The target was the ACB domain of acyl-CoA-binding domain-containing protein 5 from Arabidopsis thaliana: YPERFYAAASYVGLDGSQSSVKQLSSKFSNDTSLLLYTLHQQATLGPCSIPKPSAWNPVEQSKWKSWQGLGTMPSIEAMRLFVKILEEADPGWYP

The starting design was an 82-residue minibinder: SLLARKRQALRHRRRYAASPRLSPANRRRFRRIARRFGRLLRRLERVVARGDGPGTRAEQERVVDRSYDVHLEFLRVAIATQ

Backbone model:
Amino acid sequence: YPERFYAAASYVGLDGSQSSVKQLSSKFSNDTSLLLYTLHQQATLGPCSIPKPSAWNPVEQSKWKSWQGLGTMPSIEAMRLFVKILEEADPGWYP
Amino acid sequence: SLLARKRQALRHRRRYAASPRLSPANRRRFRRIARRFGRLLRRLERVVARGDGPGTRAEQERVVDRSYDVHLEFLRVAIATQ
């Protein structure tokens, strides 16, 4: 299954450096973009291990809360959820 | 294992639904979703216990797919209520 996840991540532009939710929002709704970002972080980095960001940065706090909310979700489960969302939002994504 | 991962996911969703920061309406919504997930998990446990076979594999796959649908619903609601 990792290959299908990597293809999906590459398709939406998350295959390199840390990509922002803002980049995703050009194609998806804000909620969908946050979900895709969050599941990608869990799939590639595992459970959230960074501290809560400053209250002065509400966008970073929202991203952190979303990632923290996945808890100890296994990476394979995060990968499957990621692909499922992309298939729902963009059924023609697969070449 | 598949069952171990799904049991962990249910435990996490129940813990989230028990948060004191949730409004009563949101708490009820998350608890309903967690109960749906629990019913799917119990069905999956029974299907796995029957062992291998073409009909059993197909049923397992359907239950697993539905469990992902319920999990996505949970995540969408959680984001919308941040």

The site was a mostly helical surface where the target's Leu34, Leu35, Leu70, Leu81 and Ile85 formed a hydrophobic patch, bordered by the charged Glu77, Lys84 and Glu88. The binder's third helix covered the patch with Tyr68, His71, Leu72, Leu75, Arg76 and Ile79, while its first helix met the target's stretch from Gly69 to Glu77. All structures here were modeled, and every verdict on binding is a prediction drawn from those models rather than a measurement.

The first design carried Leu72→Met and ranked worse than the start. In the binder's third helix, Leu72 had nestled against the target's Leu81, Lys84 and Ile85; with methionine, the binder could not be placed reliably. Since this was the only substitution, the compact, branched leucine probably suited that spot better than a longer, more flexible side chain.

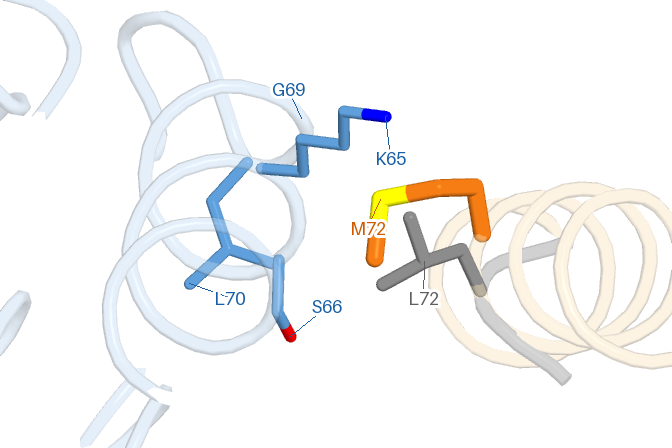
Leu72→Met is shown with the earlier binder overlaid on the new pose, the old side chain in gray, the new in orange, and target Lys65, Ser66, Gly69 and Leu70 in blue. The close-ups each come from a single predicted structure, whose polar contacts are dashed; only those that persist from model to model count as bonds in the text.

Leu75→Tyr with Gln82→Tyr gave a poorer predicted binder than the start. The binder's Leu75 had rested on the target's Leu35 and Leu70, whereas its terminal Gln82 only grazed the site. The new pose was uncertain. A bulky ring with a hydroxyl may have fitted badly between the leucines, though neither substitution was tested alone.

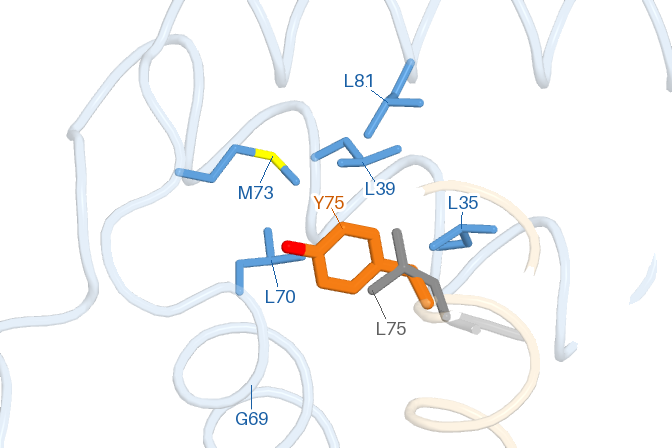
Leu75→Tyr is shown among target Leu35, Leu39, Gly69, Leu70, Met73 and Leu81.

With Asn26→His and Glu59→Arg, the design ranked about level with the start. These positions, in the binder's second and third helices, had no lasting contact with the target before or after, which may be why even a charge reversal mattered little.

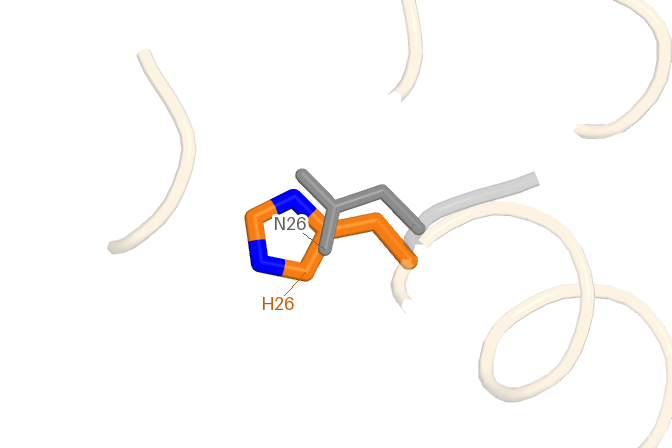
Asn26→His is shown with no target residue near enough to draw.

Glu59→Arg was next paired with Phe74→Trp, and predicted binding was essentially unchanged. Although the binder's position 74 adjoined Leu75, neither aromatic side chain engaged the target steadily. Consecutive residues in a helix point about 100 degrees apart, so a neighbor of an interface residue can miss the site altogether.

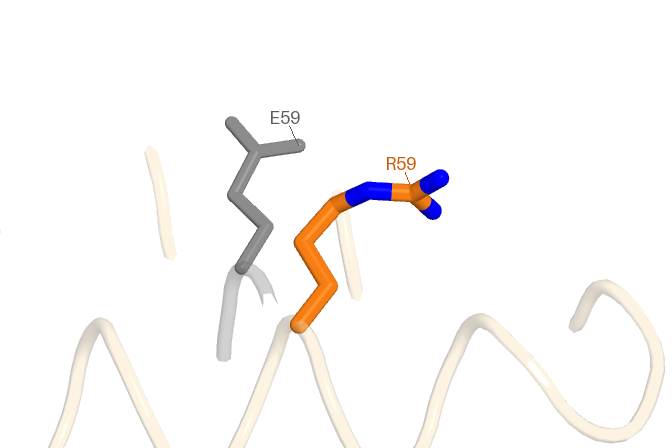
Glu59→Arg is shown without any target residue in range.

Pro20→Lys, in a binder loop, had a neutral predicted effect. Neither residue made a persistent contact with the target. Elsewhere, the binder's Arg5 left the target's Pro74 and Ile76 for a salt bridge with Glu77, but the rearrangements brought no net benefit, and the start remained the best design so far.

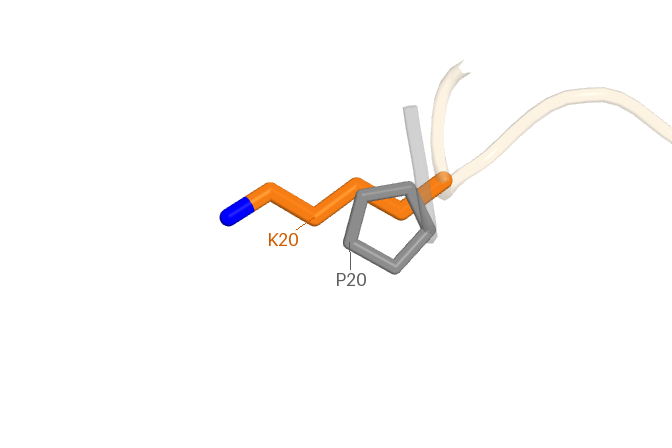
Pro20→Lys is shown with no target residue close by.

The design combining Arg76→Asn and Gln82→His ranked far worse. The binder's Arg76 had lain against the target's Leu35 and formed a salt bridge with Glu88. Asparagine is short and uncharged, so it plausibly could do neither job. However, the model gave no dependable pose, and the histidine at the binder's end may have contributed.

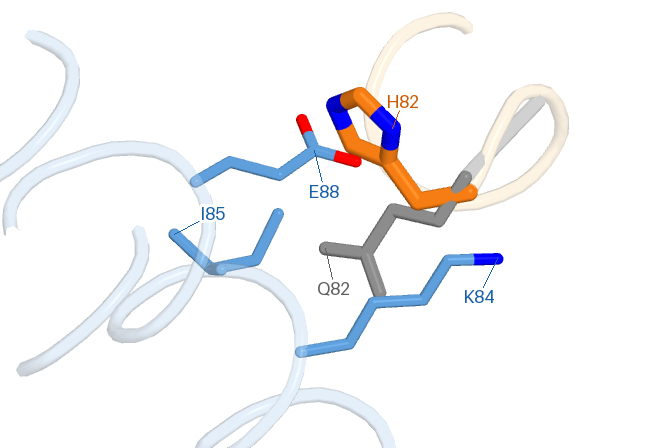
Gln82→His is shown near target Lys84, Ile85 and Glu88, with the earlier binder overlaid on the new pose.

For Asp69→Trp with Leu75→Asn, the predicted effect was strongly negative. The first substitution removed an acid that had paired with the target's Lys84, and the second put a polar amide where leucine had covered the target's Leu35 and Leu70. No trustworthy pose emerged. Either change could have been responsible, since both breaking a charge pair and burying an unpartnered amide tend to be costly.

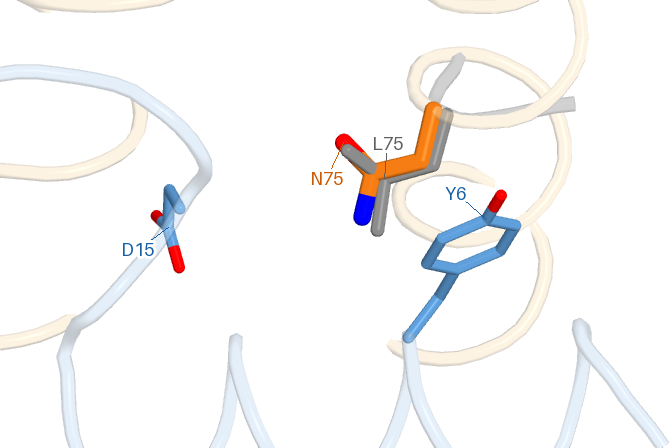
Leu75→Asn is shown with target Tyr6 and Asp15, the earlier binder superimposed on the new pose.

A design with Asp65→Glu and Arg76→Val was predicted to bind worse than the start. These third-helix residues had formed salt bridges with the target's Lys84 and Glu88, respectively. Glutamate kept the charge but lengthened the side chain, while valine gave up both charge and reach toward the target's Leu35. With the binder's placement in doubt, the loss could not be traced to either.

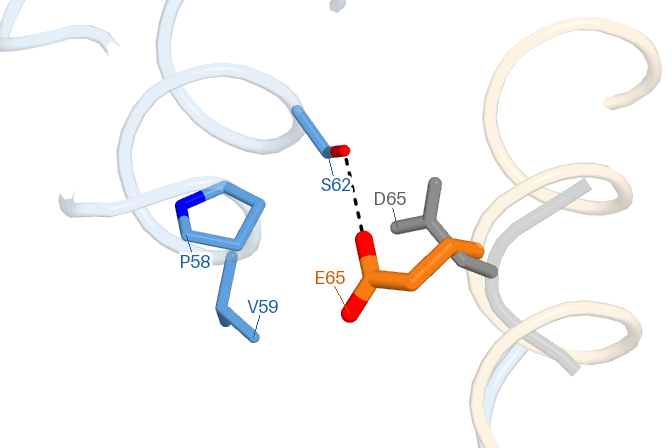
Asp65→Glu is shown beside target Pro58, Val59 and Ser62, with the earlier binder overlaid on the new pose.

Asp69→Arg and Gln82→Asp together made a far poorer predicted binder. The binder's acidic partner for the target's Lys84 became a positive residue, which would be expected to repel it. That remained an inference, because the pose was unreliable and the binder's end had also gained a negative charge.

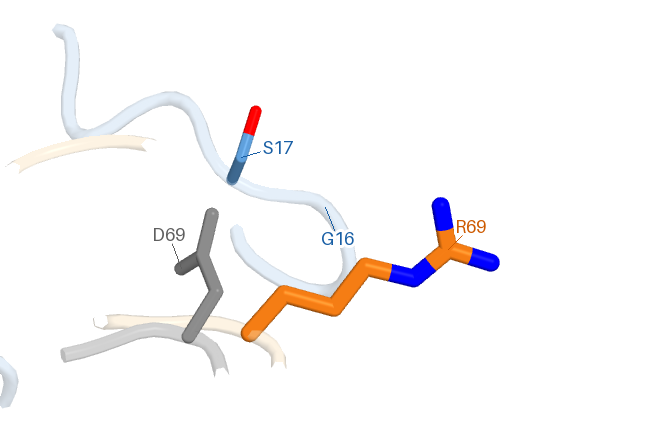
Asp69→Arg is shown with target Gly16 and Ser17, the earlier binder superimposed on the new pose.

Arg5→Asn with Leu75→Met ranked worse, leaving the start as the best design so far. In the binder's first helix, Arg5 had stretched across the target's Pro74 and Ile76. Asparagine may have been too short for this, or methionine may have matched the target's Leu35 and Leu70 less well than leucine. The modeled complex was too uncertain to decide.

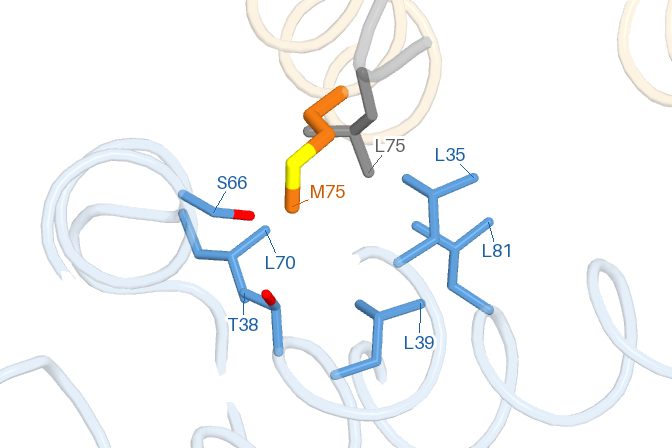
Leu75→Met is shown among target Leu35, Thr38, Leu39, Ser66, Leu70 and Leu81.

With His71→Gln and Ala78→Met, the design ranked far better and became the best design so far. The binder's His71 had hydrogen-bonded to the target's Glu77 and leaned on Leu81, both of which glutamine only brushed. Further along the third helix, Ala78 had made no steady contact, but methionine reached the target's Ser66 and Gly69. Such small residues leave room for a long side chain, so the added packing was a plausible source of the gain, although it was not isolated. Meanwhile, the binder's Arg5 gained a salt bridge with the target's Glu77, and its Arg76 lost the one with Glu88, suggesting that the latter pairing was dispensable.

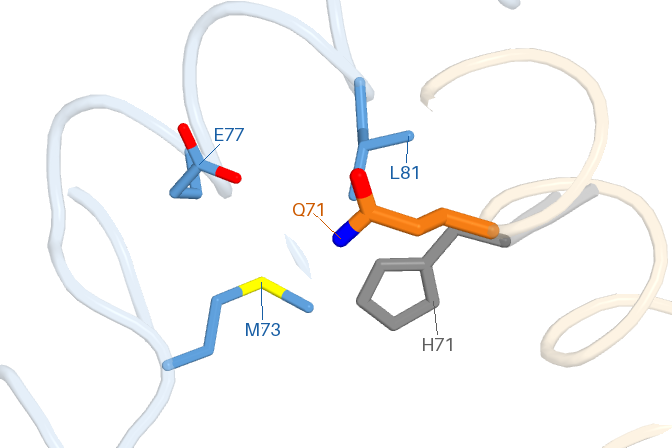
His71→Gln is shown with target Met73, Glu77 and Leu81.

Added to that design, Ser23→Ala and Ser67→Thr had a slightly positive predicted effect, and both were carried forward. Neither the loop position nor the third-helix position engaged the target before or after. A close approach between like charges, the binder's Arg21 and the target's Lys52, disappeared, but so did the contact of the binder's Met78 with the target's Ser66. The contacts offered no clear explanation.

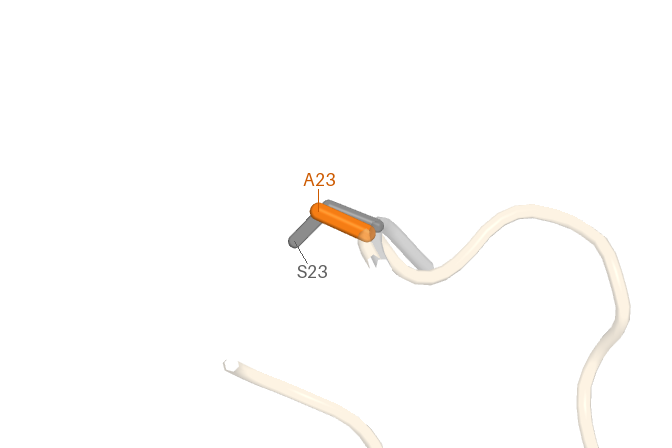
Ser23→Ala is shown with no target residue within drawing distance.

Thr81→Ile, at the end of the binder's third helix, ranked slightly better and was kept. Neither side chain touched the target consistently, so any benefit was probably indirect, perhaps because isoleucine suits a helix better than threonine. The binder's Met78 regained contact with the target's Ser66, and its Arg13 replaced its His12 in hydrogen-bonding to the target's Gly69 backbone.

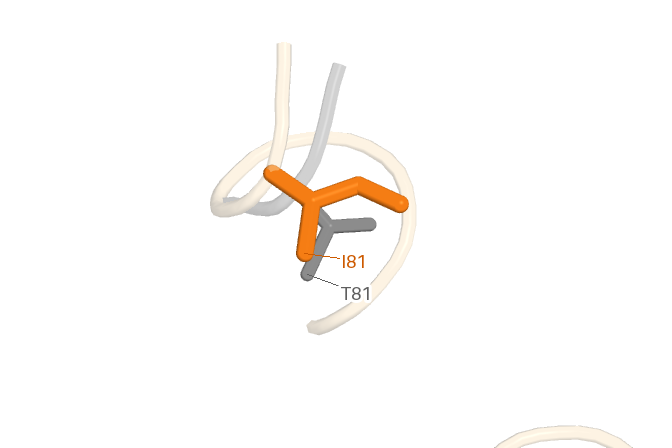
Thr81→Ile is shown without nearby target residues.

The design with Gln8→Gly and Pro24→Ala was predicted to bind about as well as the best design so far and was not kept. Glycine removed the first helix's hydrogen bond to the target's Thr72, while position 24, in the second helix, stayed out of the interface. The binder's Arg76 paired again with the target's Glu88, and its Gln82 settled against the target's Lys65. The lost bond was therefore probably either minor or compensated.

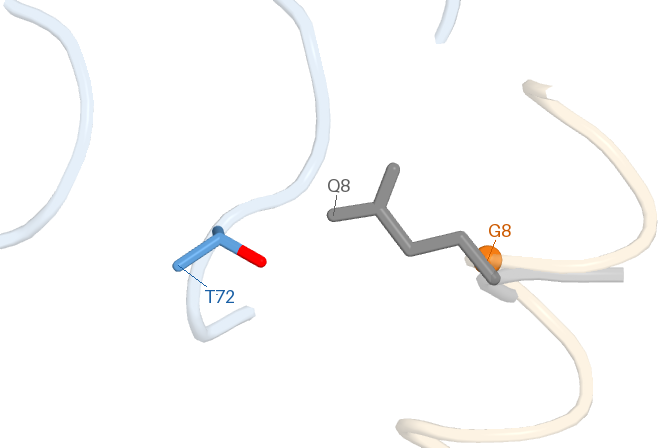
Gln8→Gly is shown next to target Thr72.

Arg13→Ile with Ser19→Asp produced a better predicted binder, which became the best design so far. The binder's Arg13 had hydrogen-bonded to the backbone of the target's Gly69; isoleucine made no stable contact, nor did either residue at loop position 19. Instead, the binder's His12 and Tyr16 bonded to that backbone, and its Gln71 closed onto the target's Leu81. Some contacts were lost, including that of the binder's Leu75 with the target's Leu70. The first helix may have seated more favorably, but neither substitution could be credited alone.

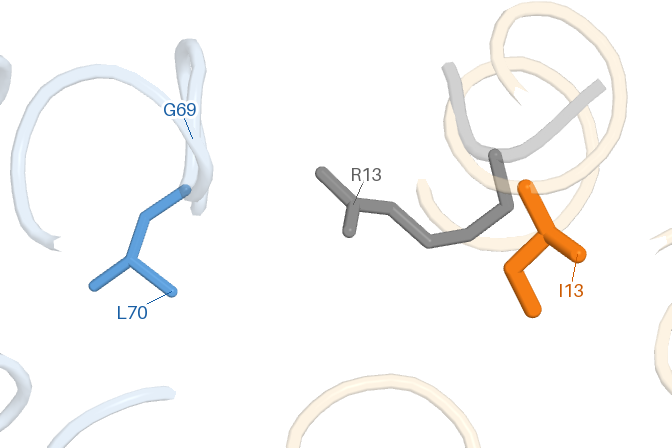
Arg13→Ile is shown with target Gly69 and Leu70.

Gln60→Val and Gln71→His left the ranking about where it was and were not adopted. The binder's position 60 stayed clear of the target. At position 71, the restored histidine still lay against the target's Leu81 but lacked the hydrogen bond that glutamine by then made to Glu77. This tolerance of either residue pointed toward the binder's Met78 as the main source of the earlier large gain, though other positions had also changed.

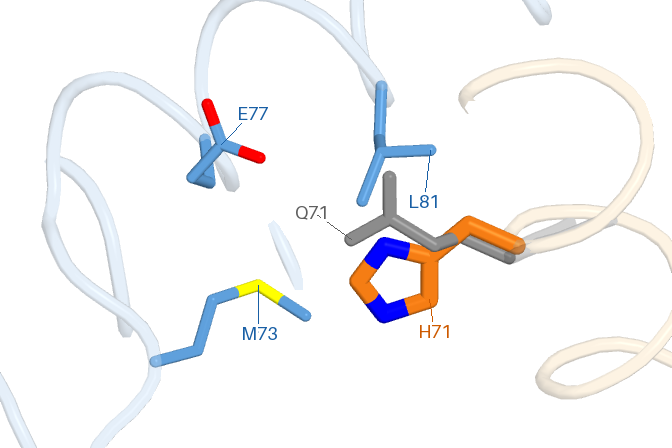
Gln71→His is shown beside target Met73, Glu77 and Leu81.

For Tyr68→Asp with Leu75→Ile, the predicted effect was negligible, and the best design so far stood. The binder's Tyr68 had spread over the target's Glu77, Arg80, Leu81 and Lys84 and hydrogen-bonded to Glu77. Aspartate still touched Leu81 and Lys84 and formed a salt bridge with Arg80, but sat close to the negative Glu77, so gains and losses may have canceled. At binder position 75, isoleucine kept contact with the target's Leu35 and exchanged Leu39 for Leu70, preserving branched hydrophobic cover.

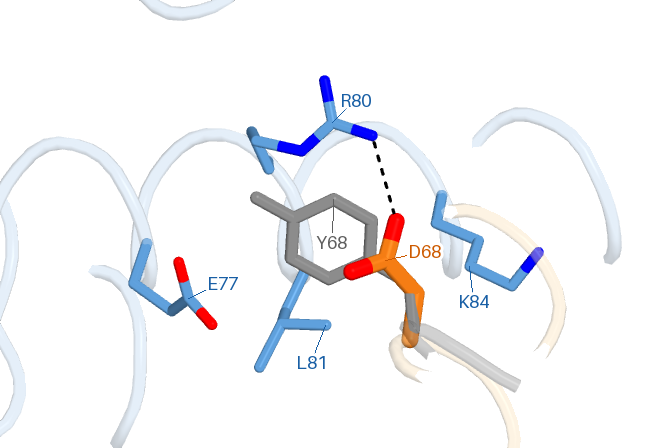
Tyr68→Asp is shown among target Glu77, Arg80, Leu81 and Lys84.

The best design overall carried Arg13→Ile, Ser19→Asp, Ser23→Ala, Ser67→Thr, His71→Gln, Ala78→Met and Thr81→Ile. It ranked far better than the start, and its interface was modeled with confidence.

Its sequence was: SLLARKRQALRHIRRYAADPRLAPANRRRFRRIARRFGRLLRRLERVVARGDGPGTRAEQERVVDRTYDVQLEFLRVMIAIQ

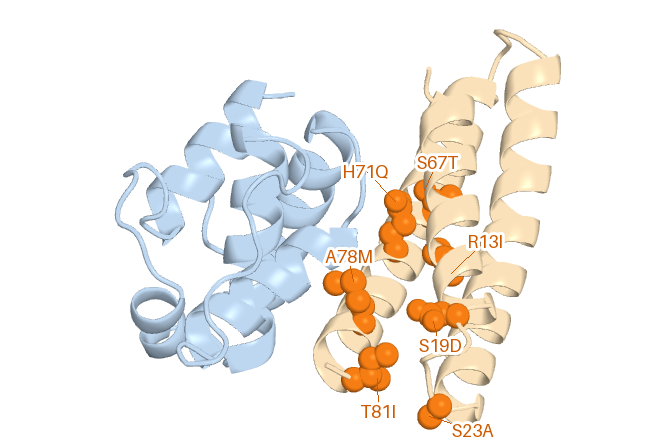
The whole final complex is shown with the target in pale blue, the binder in pale orange, and side chains that differ from the start as orange spheres.

The predictions favored a binder helix that covered the target's leucine-rich patch with branched hydrophobic side chains: leucine at 72, leucine or isoleucine at 75, and Ile79, which was never varied. The largest gain came with Met78 reaching toward the target's Gly69, alongside a change at binder position 71, where glutamine and histidine later ranked alike. Position 68 accepted tyrosine or, in one paired design, aspartate. Around this core, the favored designs kept Asp65 and Asp69 facing the target's Lys84, Arg5 and Lys6 facing its Glu77, and the long Arg76 over its Leu35. In the best design, His12 and Tyr16 supplied hydrogen bonds to the target's Gly69 backbone.

The predictions disfavored methionine at binder position 72. On the weaker evidence of paired substitutions, they also argued against tyrosine, asparagine or methionine at 75, tryptophan or arginine at 69, glutamate at 65, shorter replacements for Arg5 or Arg76, and tyrosine, histidine or aspartate at 82. Designs altered only outside the interface changed predicted binding slightly at most.